# Shaping a minibinder against a bacterial DUF6036 protein

The target, a bacterial DUF6036 domain-containing protein: MVDAADVPRILSDAARLLGAGELFVFGSAALAMRLPVGPRTRDVDVWCLPAERGDLITALMGEVSWYQDKHDAYVEVWGPETFAAPEDWQNRAWRLTNEDTPAVTLVVPHPHDVLVSKLERWEPQDREHAKAILASAPLTVARLDALLSQAPYRTGRIVDAARVRRFEVHAAELRAALA

The starting minibinder, 75 residues long: MTLEEAVAHFRKLLRVSRGVSPEWGLHYAVVVLSDLVEAEDWEAYDAILRVAQEFGYDADEILALVEKRERRRHQ

Predicted complex (target, then binder):
Amino acid sequence: MVDAADVPRILSDAARLLGAGELFVFGSAALAMRLPVGPRTRDVDVWCLPAERGDLITALMGEVSWYQDKHDAYVEVWGPETFAAPEDWQNRAWRLTNEDTPAVTLVVPHPHDVLVSKLERWEPQDREHAKAILASAPLTVARLDALLSQAPYRTGRIVDAARVRRFEVHAAELRAALA
Amino acid sequence: MTLEEAVAHFRKLLRVSRGVSPEWGLHYAVVVLSDLVEAEDWEAYDAILRVAQEFGYDADEILALVEKRERRRHQ
């Protein structure tokens, strides 16, 4: 596992392999970028455009790579559908550029959008992340409702009944805790 | 994918990874060659090893790292 302070360097390395385009970050790595005291993490979850460059990132920085051996962390490349955030999440995201990779934009979601993306699973670690998010970026019930209205479970992009039910149960729990 | 396409693809991505540093290029070659060992595709293996050598990488170093990676894979 690595400290949150190491995450920017890992993303910089992935950006150098990407060369040009967009590198999207999610999960605990996004929180490591966004929160004052970010979580430690084992894996840095991303996707990229162009998508085919993800194979190079996986080969050099993925699980069971020489990079993992050296740095005790790895990059996991996903499809964009894995990040189950509100549909308009990019309107709130940071878009960052590093001097070393001026042709690569790092896209880091707002903590509230990361929070929504964790609601389906909602395991103890997700709940701890939620507490850290809310301590740093308080959320009203009205704002939560607005975010939830755009979640893929409610817009129809995710229709699997078991997944929708887990999301709805956990969203209701969070809403009650905020009220 | 044809042999010619695989070689061209490898050359392109070796150039990218070596552009980060020689060490990144070395390990990219090791990953690709290790996968070709698993596939038992010795024609592609030989062709790709030759491309790595054109970029200045030492075949003995590559082979040692491929052997190390294969041992881990089969533990």

The site is almost entirely helical. The target offers a hydrophobic patch made of L17, L56, A59, L60, M61, W66 and Y67, with V64 on a loop and charged side chains at D13, R16, R53, D69 and K70.

The starting binder lays its second helix across this surface, using E23, W24, H27, Y28 and V31. Its first helix adds L13, V16 and V20, and its fourth reaches in with R69 and R72. Each round alters the best design so far, the parent, and is judged against it. All structures and outcomes come from computed models, not from measurements.

## Round 1: K12E/V16I

With K12E/V16I on the binder, predicted binding goes up relative to the parent. Both positions lie in helix 1. Residue 12 has no lasting contact with the target as either lysine or glutamate, while residue 16 rests against target L56 before and after. The extra carbon of isoleucine may improve that hydrophobic fit, but its effect cannot be separated from the charge reversal. Both substitutions are carried forward.

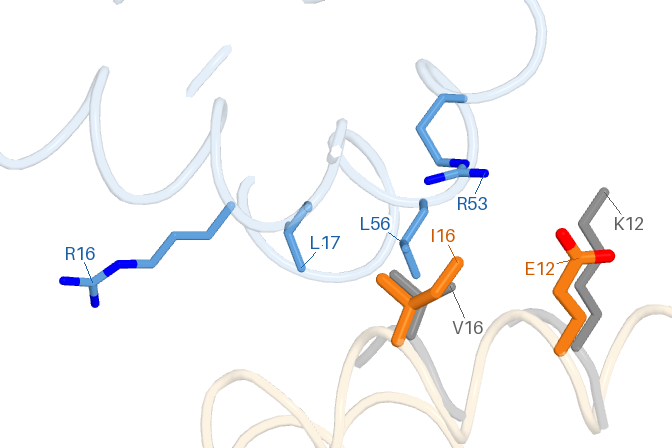
V16I and K12E, with old side chains in gray, new ones in orange, and target R16, L17, R53 and L56 in blue. Here and below, any dashes link polar atoms that lie close in one sampled model; the discussion ignores those that don't recur across predictions.

## Round 2: E23F

If E23F is introduced, the prediction is a large loss of binding. In the parent, this helix 2 glutamate lies against target W66 and forms a salt bridge with target K70. Phenylalanine could in principle meet the tryptophan, but it has no charge to pair with the lysine. That may be the cost, although the variant cannot be placed reliably enough to tell. E23 stays.

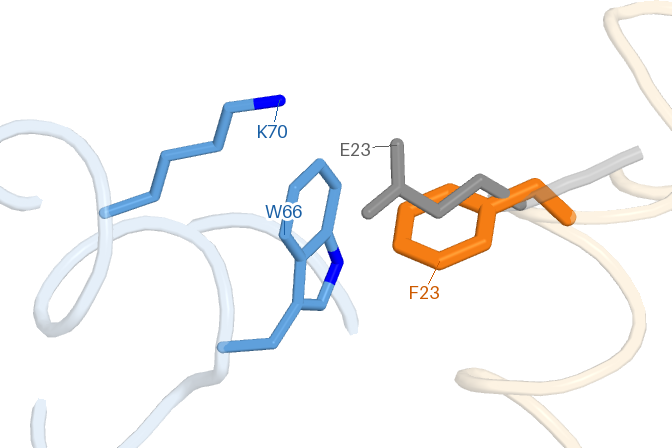
E23F on the binder, beside target W66 and K70.

## Round 3: A8R

As for A8R, computed binding is essentially unaffected. Neither alanine nor arginine at this helix 1 position engages the target consistently, so the longer, charged side chain presumably finds nothing to pair with or disturb. The substitution is not kept.

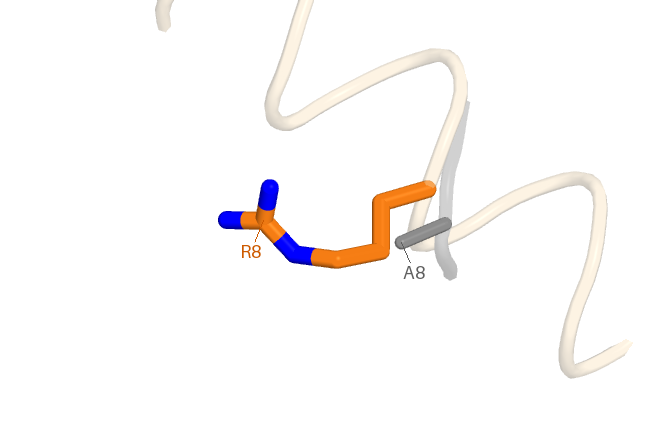
A8R on the binder, with no target residue near enough to draw.

## Round 4: H27M

Binding after H27M is predicted to be weaker. Binder H27, on helix 2, sits against target W66, whereas the methionine variant has no dependable docking position. A flat imidazole ring may suit the tryptophan better than a flexible chain does, even a more hydrophobic one. The parent stands.

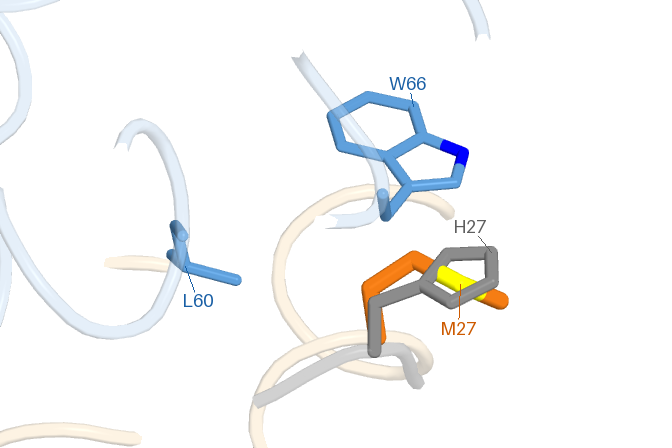
H27M shown with target L60 and W66.

## Round 5: R69M

For modelled binding to the target, R69M is detrimental. This helix 4 arginine hydrogen-bonds to the backbone of target V64 in the starting design, but only grazes that residue in the parent. Methionine keeps no regular contact at all. It also cannot donate a side-chain hydrogen bond, though so faint an original contact does little to explain the decline. The substitution is dropped.

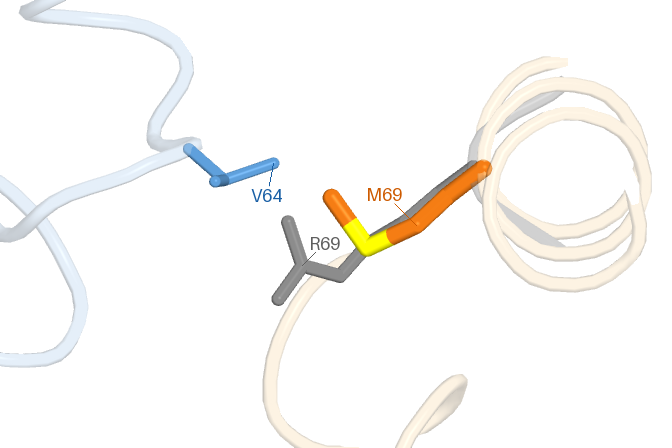
R69M on the binder, near target V64.

## Round 6: E23D/Y28G

The binder receives E23D/Y28G, and the computed outcome is a steep decline. In the parent, E23 reaches target W66 and K70, while Y28 covers target L56, A59 and L60. Aspartate keeps the charge but shortens the reach, and glycine removes the aromatic ring and tends to loosen a helix. Either could be responsible, and the variant's position on the target is too uncertain to show which. Neither is kept.

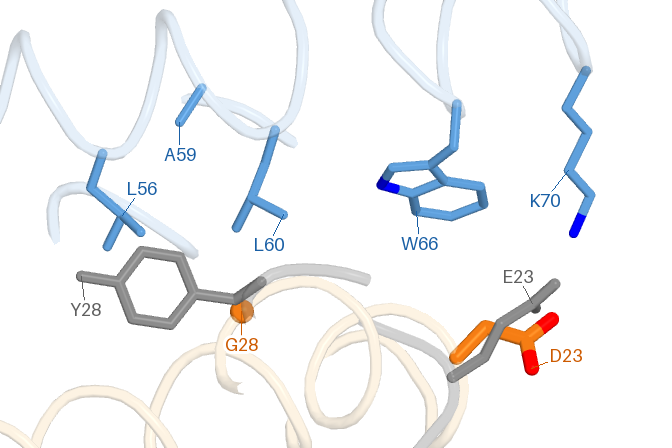
Y28G and E23D alongside target L56, A59, L60, W66 and K70.

## Round 7: V20K/R72Y

V20K/R72Y sends predicted binding far below that of the parent. Binder V20 normally leans on target R16, and binder R72 touches target V64 while forming a salt bridge with target D69. No trustworthy arrangement emerges for the variant, but electrostatics suggests two problems: lysine brings a positive charge up to an arginine, and tyrosine takes one away from an aspartate. The parent is unchanged.

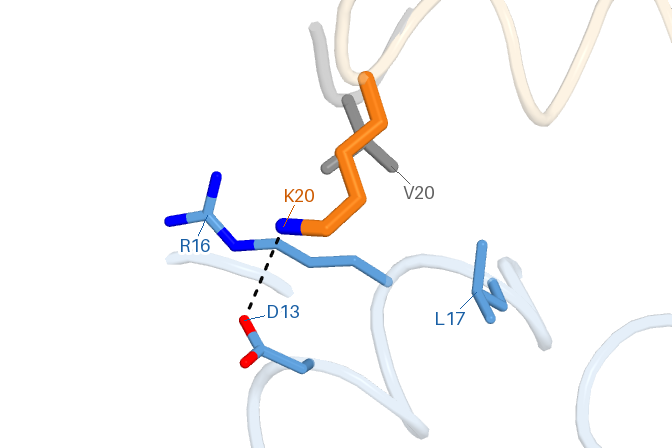
V20K with target D13, R16 and L17.

## Round 8: H9E/R69K

When H9E/R69K is introduced, the prediction is a large improvement. Binder position 9, in helix 1, makes no persistent target contact in either form, and binder K69 only brushes target V64, as the arginine did. These contacts do not explain the gain. A shift in overall charge or in the binder's own helices is possible, and neither substitution can take the credit alone. Both enter the parent.

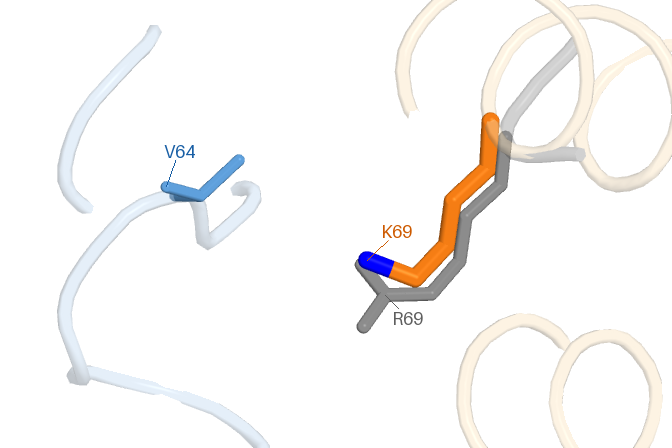
R69K on the binder, next to target V64.

## Round 9: S21G

In the case of S21G, modelled binding improves. Residue 21 lies in the loop between binder helices 1 and 2, and neither serine nor glycine holds a contact with the target. Glycine allows backbone angles that other residues find costly, so it may ease the turn and help the flanking helices settle onto the site. G21 is carried forward.

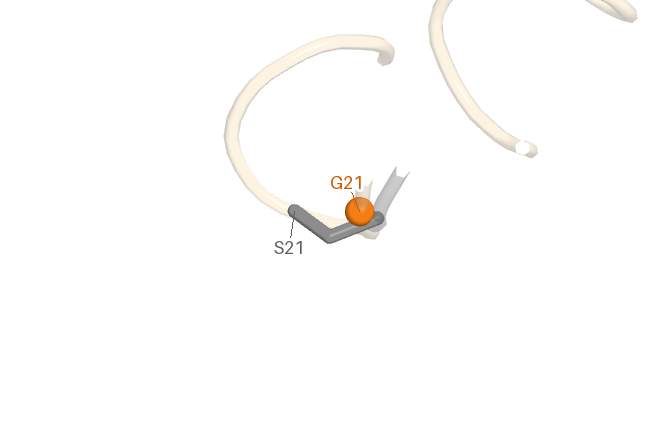
S21G on the binder, with no target residue close enough to appear.

## Round 10: V20E/V31F

Binding after V20E/V31F is expected to be much weaker. In the parent, V20 lies against target R16 and makes a backbone hydrogen bond to it. E20 stays against the arginine and forms a salt bridge, but the backbone bond is gone. F31 meets target A59 as the valine did, and binder K69 gains a hydrogen bond to the backbone of target V64.

New polar contacts thus do not guarantee a better design. The lost backbone bond may matter more, or phenylalanine may be too bulky opposite A59. The pair is discarded.

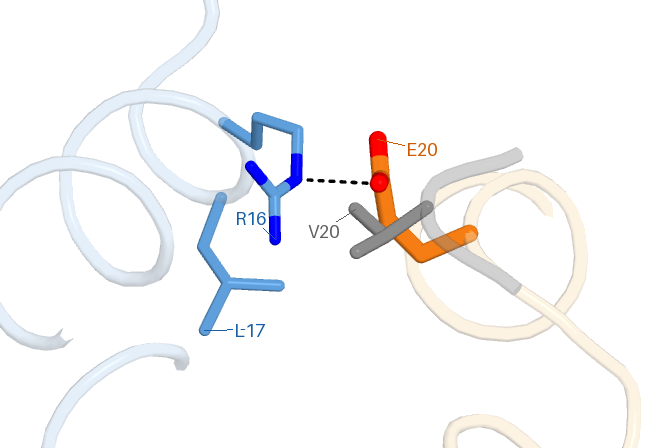
V20E beside target R16 and L17.

## Round 11: H27N/V31L

For predicted binding, H27N/V31L is strongly detrimental. Both helix 2 positions keep their partners, target W66 for residue 27 and target A59 for residue 31, and binder I16 even picks up target L17. The contacts alone therefore leave the loss unexplained. Asparagine may offer W66 a poorer surface than a ring does, or leucine may fit less neatly than the compact valine. The parent stands.

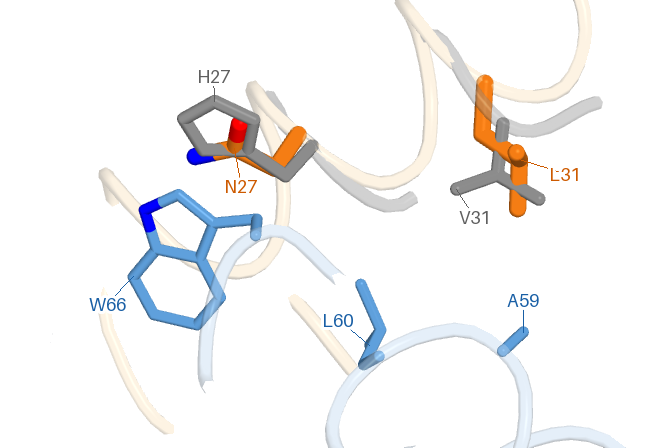
H27N and V31L with target A59, L60 and W66.

## Round 12: W24G/R72H

The binder takes on W24G/R72H, and the result is a sharp fall in computed binding. W24 is the parent's most widely connected residue, nestled among target D13, L17, L60, M61, W66 and Y67. Glycine there merely skims L60 and W66. Meanwhile H72 gives up the salt bridge to target D69 and only grazes target V64.

Helix 1 contacts change too: binder L13 leaves target L56, binder V20 trades target R16 for D13, and binder I16 gains target L17. Stripping out the central ring is a likely cause, though the lost salt bridge may contribute. Neither substitution is kept.

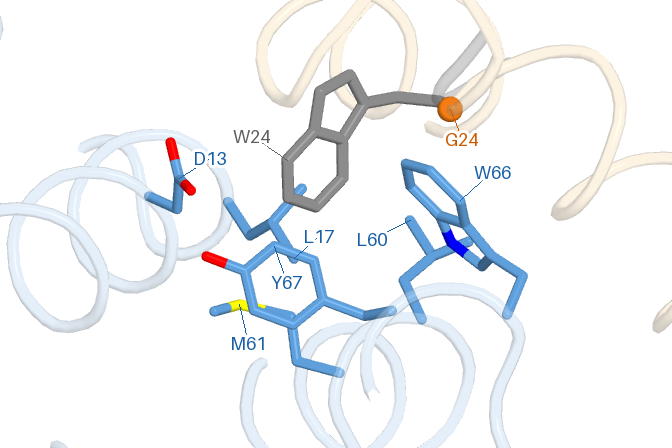
W24G amid target D13, L17, L60, M61, W66 and Y67.

## Round 13: S17I/W24F

With S17I/W24F on the binder, predicted binding drops far below the parent's. F24 reaches the same target residues as the tryptophan. On helix 1, binder S17 only brushes target L56 and L60, whereas I17 sits firmly against L56. Binder L13 loses its own contact with that leucine, and binder E23 adds packing against target K70. The smaller ring may fill the site less completely, or isoleucine may crowd out L13. Both substitutions are dropped.

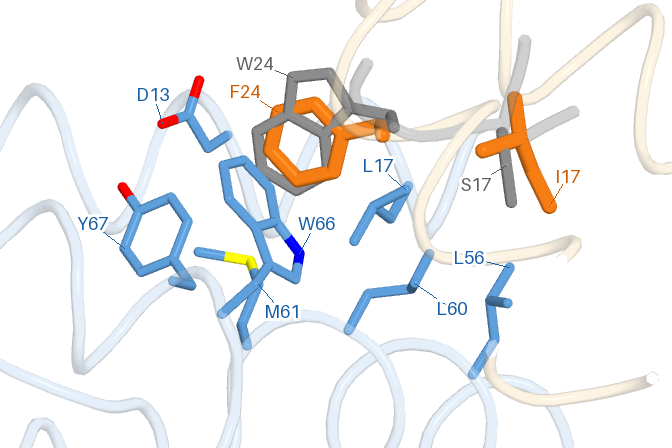
W24F and S17I with target D13, L17, L56, L60, M61, W66 and Y67.

## Round 14: W24R/H27S

If W24R/H27S is introduced, modelled binding is severely impaired. In the parent both rings touch target W66, and W24 spans much of the hydrophobic patch, but the variant finds no convincing placement. Arginine would put a charge in largely nonpolar surroundings, and serine is probably too short to replace histidine against W66. The parent is retained.

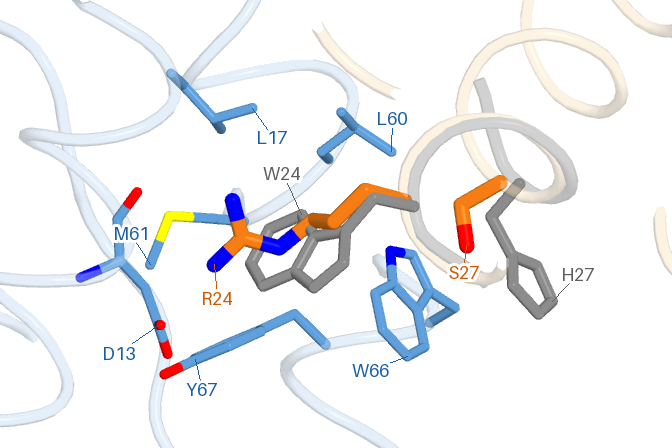
W24R and H27S laid onto the parent's pose, with target D13, L17, L60, M61, W66 and Y67.

## Round 15: V31I/R72W

As for V31I/R72W, expected binding suffers badly. I31 still meets target A59, but W72 rests on target V64 instead of pairing with target D69, and binder L13 loses target L56. The missing salt bridge is a plausible cause, as is extra bulk at position 31. Both readings fit the earlier variants at these positions, though neither position is ever changed alone. The pair is not kept.

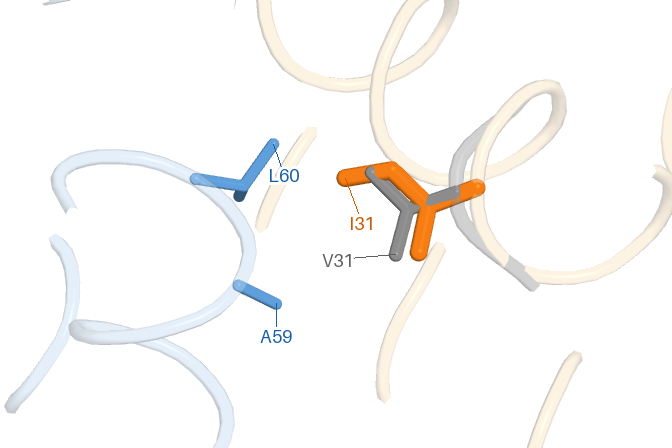
V31I next to target A59 and L60.

## Round 16: H27T/Y28E

Binding after H27T/Y28E is predicted to be far weaker. The parent sets H27 against target W66 and Y28 against target L56 and L60, while the variant cannot be positioned with confidence. Threonine lacks the ring and is less comfortable in a helix, and glutamate would present a charge to two leucines. Either could unseat helix 2, and the parent stays as it is.

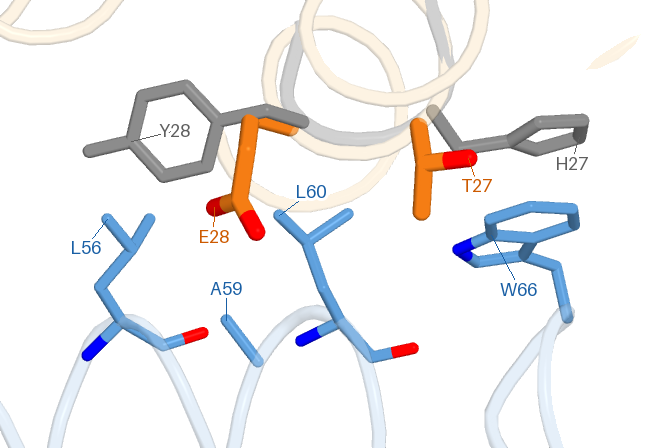
Y28E and H27T laid onto the parent's pose, with target L56, A59, L60 and W66.

## The final design

The best design is the one from round 9, which carries H9E/K12E/V16I/S21G/R69K and is predicted to bind far better than the start.

Its sequence: MTLEEAVAEFRELLRISRGVGPEWGLHYAVVVLSDLVEAEDWEAYDAILRVAQEFGYDADEILALVEKKERRRHQ

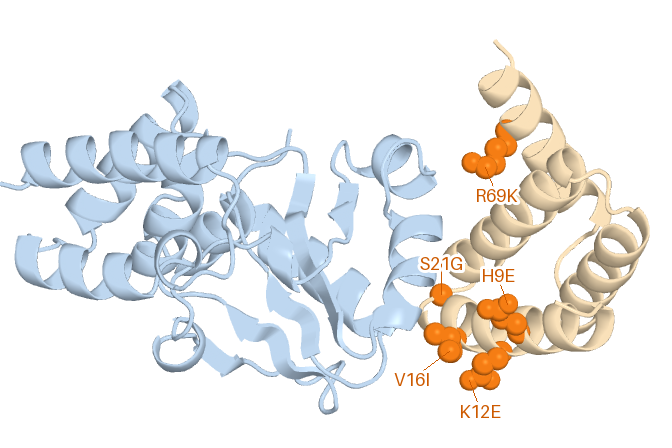
The whole final complex, with the target pale blue, the binder pale orange, and side chains that differ from the start as orange spheres.

## What this target wants

The final interface is modelled with confidence, and helix 2 carries most of it. The predictions favor tryptophan at binder position 24 for the hydrophobic patch, histidine at 27 against target W66, tyrosine at 28 over target L56 and L60, and a compact valine at 31 opposite target A59. Around this core they favor complementary charges, with binder E23 paired to target K70 and binder R72 to target D69. From helix 1, binder L13 covers target L56, and binder V20 holds target R16 through packing and a backbone hydrogen bond.

The predictions disfavor shrinking or charging the central rings, enlarging residue 31, charging residue 20 and removing either salt bridge. Among these interface positions only 23 and 27 are tested singly, so the rest of that advice rests on paired substitutions. The predicted gains come from leaving the core intact and adjusting its surroundings, including a glycine in the loop that leads into helix 2.